Q: The target is the transcription antitermination protein NusB from Alphaproteobacteria: MTQAVDTKIKFYSSKIRAKRNSRILAIQCIYAYETWLYHLDSVDINQLIIDVASINNFDLFDSTKKDPIDKKYLIHMIKGAIASLKELDHNASLYLAHDWKVERLPKLVKNVIRLGIYELINTNDLDKSIIINEYLDIAKLFNHEGEVGFINTVLDKVSKENL

The starting design is a 64-residue minibinder: EDPAEEFVEEFAEEDSKFEIVILKIFIKHLVRLLNDGKGDPKFEKIYEELVEFYEKFKEKEEEE

Where do they meet?

A: Mainly along the binder's second helix. Its Phe18, Ile22 and Phe26 cover a stretch of target helix that includes Gln28, Tyr31, Ala32 and Trp36, while its Lys28, His29 and Arg32 meet target Asp51. The first and third helices add flanking contacts. Every structure here is computed, and each outcome reflects a predicted interface score, not a measured affinity.

Q: With that design as the baseline, what does mutating the binder to Glu6Lys/Glu19Asp/Leu30Lys/Glu55Trp do?

A: Predicted binding is reduced. Glu6 hydrogen-bonds to target Tyr38 and Leu30 rests on target Trp36, while the other two contribute little contact. Lysines may suit neither partner, but the candidate has no reliable pose to confirm this.

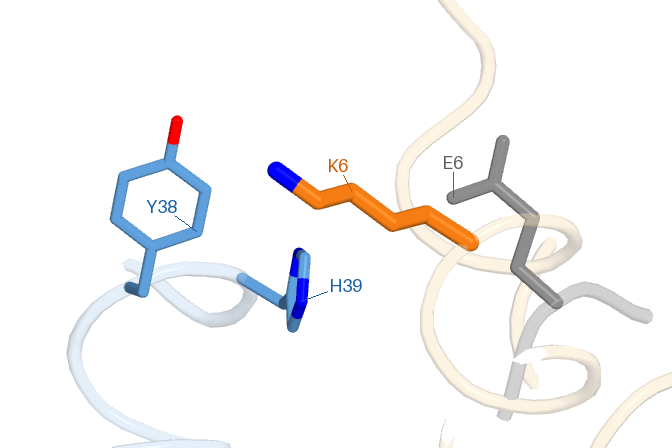
Glu6Lys near target Tyr38 and His39, with the old side chain gray, the new one orange and target residues blue. Only one of the repeated predictions is pictured each time, with dashes for its possible hydrogen bonds; the text counts only contacts that most of the models share.

Q: What about Lys42Glu/Val51Glu, in the third helix?

A: It scores below the baseline. Lys42 only grazes target His39 and Leu40, whereas Val51 lies against target Phe61. A charge beside that ring could be costly, though the new pose is uncertain.

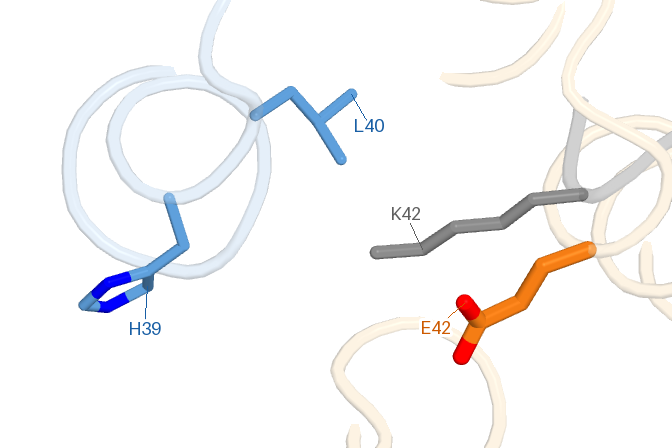
Lys42Glu with target His39 and Leu40.

Q: And Lys28Arg?

A: Predicted binding is essentially unchanged. Lys28 lies along target Asp51 and hydrogen-bonds to Ser54. Arginine keeps the positive charge, but its contacts cannot be assigned with confidence.

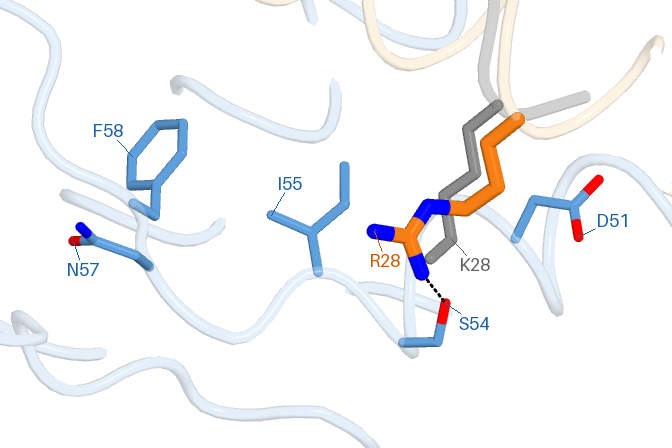
Lys28Arg with target Asp51, Ser54 and Ile55.

Q: How does Ile22Leu fare?

A: This mutation reduces predicted binding. Ile22 fits against target Gln28, Tyr31 and Ala32. Leucine is similarly hydrophobic but branches differently, so shape probably matters, although no dependable pose shows how.

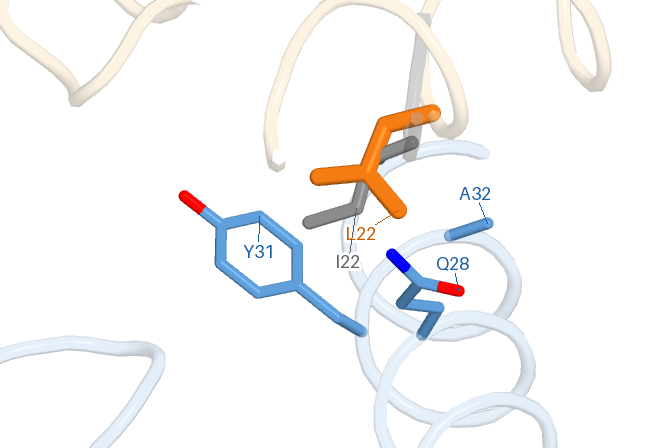
Ile22Leu with target Gln28, Tyr31 and Ala32.

Q: What happens with Glu6Gln/Lys24Ile/Ile27Pro/Arg32Asp?

A: The candidate scores below the baseline and cannot be placed confidently. Lys24 has no steady partner, but Glu6 bonds to target Tyr38, Ile27 touches target Phe61, and Arg32 forms a salt bridge with target Asp51. A mid-helix proline and an acid facing an acid are both plausible causes.

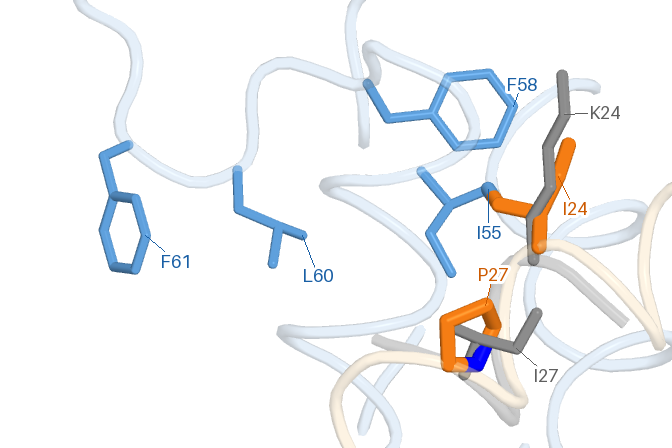
Lys24Ile/Ile27Pro with target Ile55, Phe58, Leu60 and Phe61.

Q: And Glu10Asp/Ile22Phe/Lys28Leu/Arg32Lys?

A: Predicted binding is reduced, with no trustworthy pose. Glu10 and Arg32 bridge to target Lys107 and Asp51, and their replacements keep the charges with less reach. Leu28 cannot make lysine's hydrogen bond to target Ser54, and Phe22 may crowd the space by target Ala32. These effects cannot be separated.

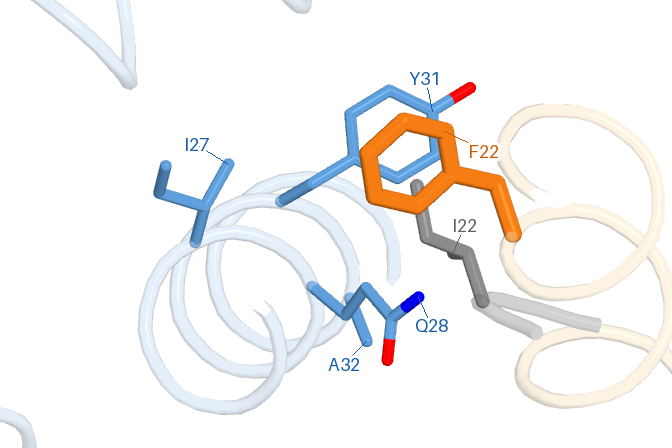
Ile22Phe with target Ile27, Gln28, Tyr31 and Ala32.

Q: What does Arg32Val/Ile46Leu give?

A: A score below the baseline. Ile46 merely brushes target Leu40, while Arg32 lies against target Gln47 and pairs with Asp51. Valine cannot form that salt bridge, making it the likelier cause, though the candidate's placement is unresolved.

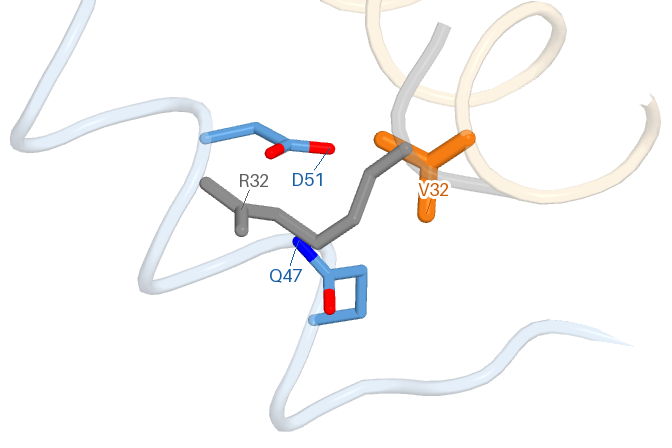
Arg32Val with target Gln47 and Asp51.

Q: What about His29Met/Leu30Ile/Asn35Asp/Tyr54Leu?

A: Predicted binding stays about the same. Met29 and Ile30 both retain contact with target Trp36, but His29's contacts with target Gln47, Leu48 and Asp51 disappear. So do those of Tyr54 with target Phe61 and Ile22 with target Ala32. Position 35 has no steady partner either way. The contacts do not explain why these losses are tolerated.

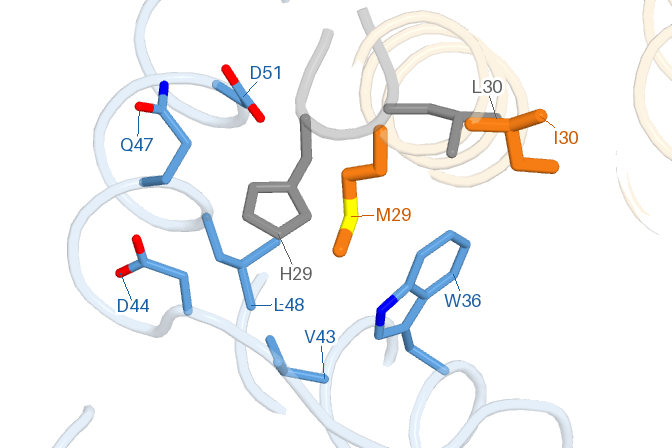
His29Met/Leu30Ile with target Trp36, Gln47, Leu48 and Asp51.

Q: And Ala4Phe, in the opening loop?

A: Predicted binding is improved, and this becomes the baseline. Alanine makes no lasting contact, whereas the phenylalanine ring settles against target Thr35, Trp36 and His39. The pose shifts, letting Asp2 hydrogen-bond to target His39 and Pro3 touch target Thr35 and Tyr38. The added packing apparently outweighs the losses, including Glu10's salt bridge to target Lys107.

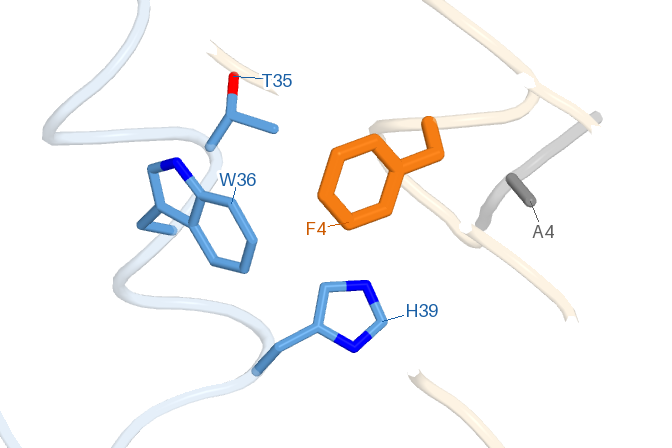
Ala4Phe with target Thr35, Trp36 and His39, the old binder laid onto the new pose.

Q: How does Val21Gln compare?

A: It scores below the baseline. Both side chains touch target Gln28, so the contacts offer no clear explanation. A compact nonpolar group may simply be easier to bury there than a flexible amide.

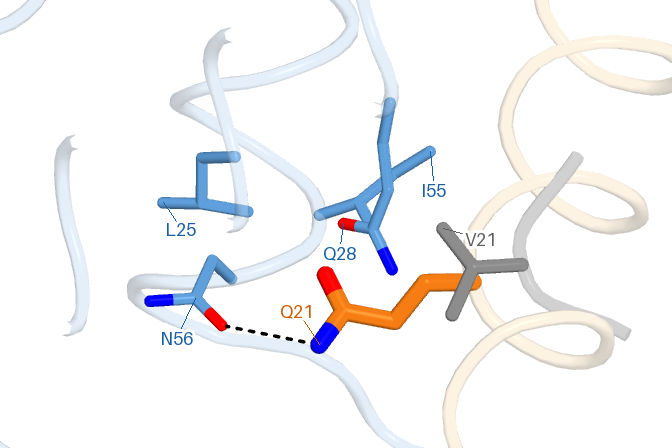
Val21Gln with target Leu25, Gln28, Ile55 and Asn56.

Q: What follows from Pro3Glu/Lys28Arg?

A: Reduced predicted binding, and an uncertain pose. In the baseline, Pro3 rests on target Thr35 and Tyr38, and Lys28 meets target Asp51, Ser54 and Ile55. Lys28Arg is neutral in the starting design, which points tentatively to position 3.

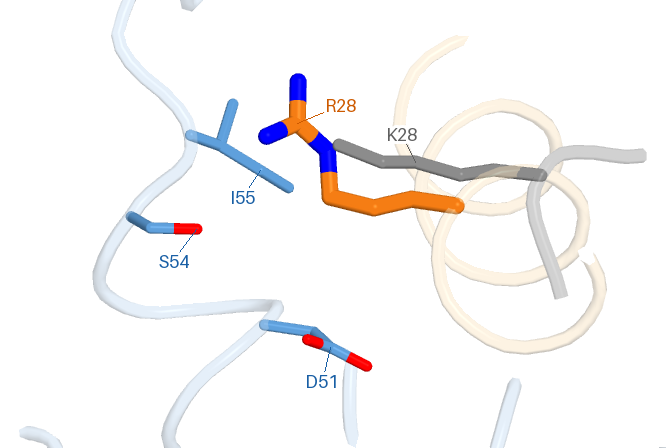
Lys28Arg with target Asp51, Ser54 and Ile55.

Q: And Pro3Glu alone?

A: It scores below the baseline too, again without a reliable pose. In this arrangement, proline's rigid nonpolar ring probably holds the loop against target Thr35 and Tyr38 better than a flexible acid can.

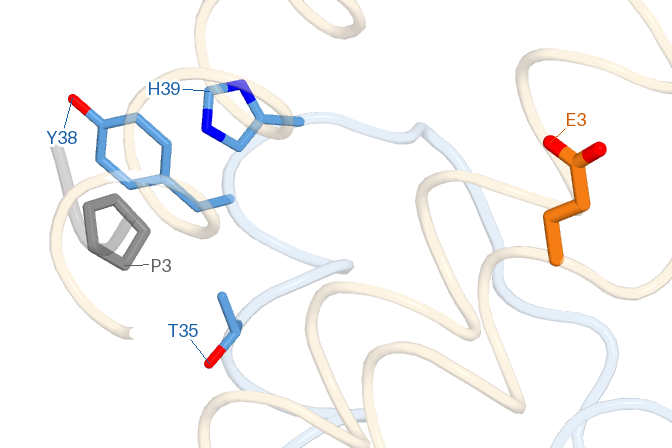
Pro3Glu with target Thr35, Tyr38 and His39, the variant laid onto the earlier design's pose.

Q: What about Ile25Leu/Phe26Tyr/Arg32Phe/Phe43Pro?

A: Predicted binding is greatly reduced. All four original residues touch the target: Ile25 at Val52 and Ile55, Phe26 at Ala32, Thr35 and Trp36, Arg32 at Gln47 and Asp51, and Phe43 at His39 and Leu40. The candidate gives up a salt bridge and puts proline in the third helix, but without a credible pose the cause remains open.

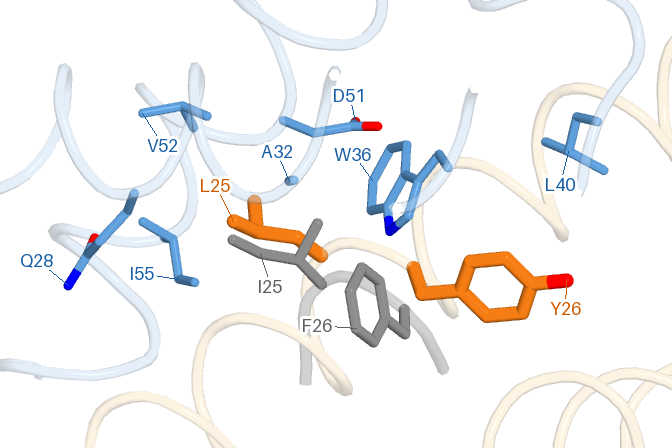
Ile25Leu/Phe26Tyr with target Ala32, Trp36, Val52 and Ile55.

Q: And Asp2Ser/Pro3Glu/Phe4Ile/Glu19Ala?

A: This candidate scores above the baseline and replaces it. Positions 2 to 4 release their contacts around target Thr35 and His39, and position 19 has no steady partner before or after. In the shifted pose, Phe7 meets target Thr35, while Glu10 touches target Tyr31 and regains its salt bridge to Lys107, which Glu6 gives up. No single mutation can be credited, but Pro3 seems useful only while the loop lies on the target.

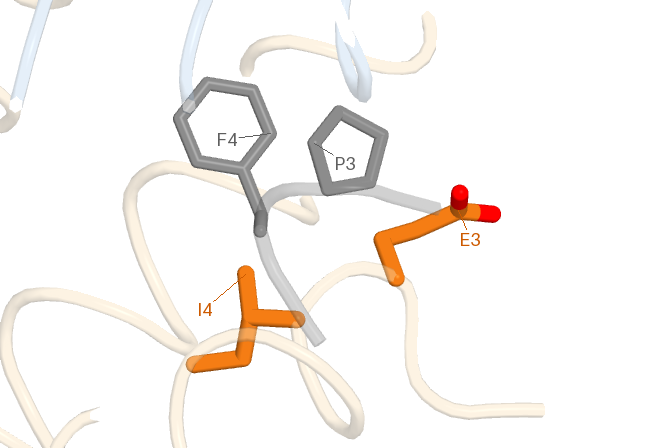
Phe4Ile/Pro3Glu, with the old binder laid onto the new pose and no target residue close enough to be drawn.

Q: What does Ile25Val/Phe26Gly do?

A: Predicted binding is greatly improved, giving a new baseline. Ile25 touches target Gln28, Ala32 and Val52, while after another shift in pose Val25 sits among target Leu48, Asp51, Val52 and Ile55. Phe26 covers target Ala32, Thr35 and Trp36, whereas Gly26 hardly reaches Trp36.

Elsewhere, Phe7 now meets target Trp36, and Glu14 hydrogen-bonds to target His144 and the Leu108 backbone, although Glu10 and Phe11 leave target Tyr31. Glycine usually destabilizes helices, but here removing bulk may let the binder seat better. Neither mutation is tested alone.

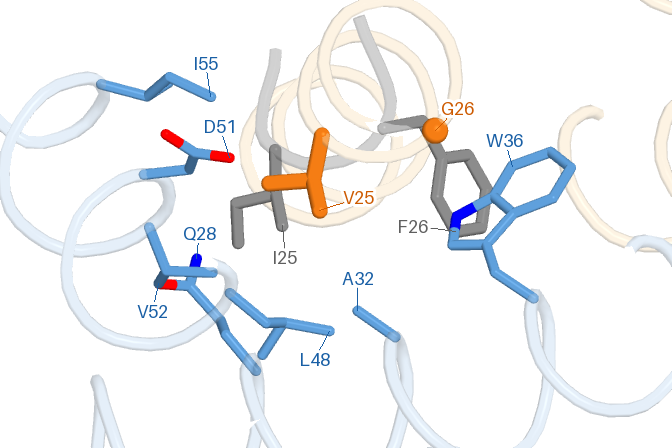
Ile25Val/Phe26Gly with target Trp36, Leu48, Asp51, Val52 and Ile55.

Q: And Lys17Pro?

A: It scores far below the baseline. Neither residue makes a steady target contact, yet Val25 loses its contact with target Ile55. Proline may distort the start of the second helix, though that small contact change hardly explains so large a drop.

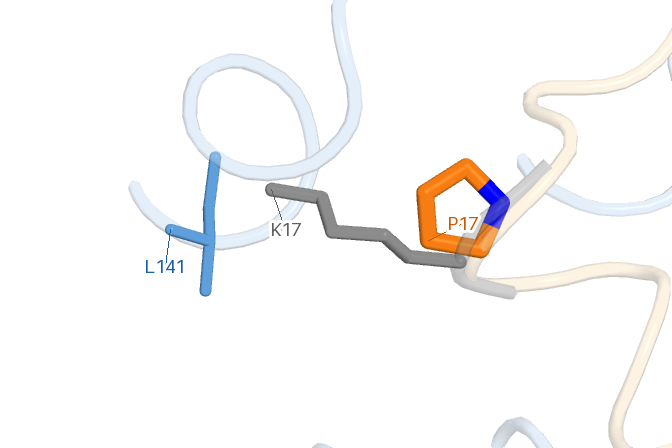
Lys17Pro with target Leu141.

Q: Which design comes out best overall?

A: The one carrying Asp2Ser/Pro3Glu/Ala4Ile/Glu19Ala/Ile25Val/Phe26Gly, which has a confidently predicted interface and scores far above the start: ESEIEEFVEEFAEEDSKFAIVILKVGIKHLVRLLNDGKGDPKFEKIYEELVEFYEKFKEKEEEE

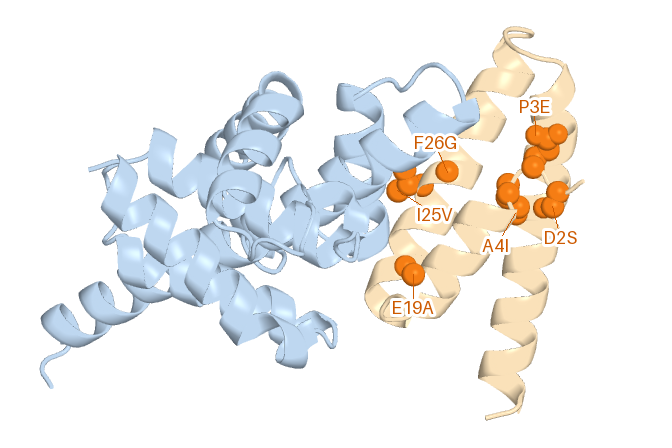
The final complex, with the target pale blue, the binder pale orange and side chains that differ from the start as orange spheres.

Q: What does this target want from a binder?

A: The predictions favor a helix with a closely fitted nonpolar face. Binder Phe18 lies among target Ile27, Gln28, Tyr31, Leu108 and Phe142, though no candidate varies it. Valine beats glutamine at position 21, and isoleucine beats leucine at 22, where it spans target Gln28 to Trp36. The small pair Val25 and Gly26 is preferred to the original bulky pair. Binder Phe7 and Leu50 add packing on target Trp36, as Leu30, Leu33 and Phe43 do on target Leu40.

Around that core, the model places binder acids: Glu6 at target Tyr38, Glu10 at Lys107, Glu14 at His144 and Asp15 at Asn143. Binder Lys28 and Arg32 supply positive charge by target Asp51. Every candidate replacing Arg32 scores below its baseline, though always with other mutations present.

The predictions argue against proline within the helices, polar replacements for nonpolar residues that pack on the target, and assuming that a larger side chain must fit better.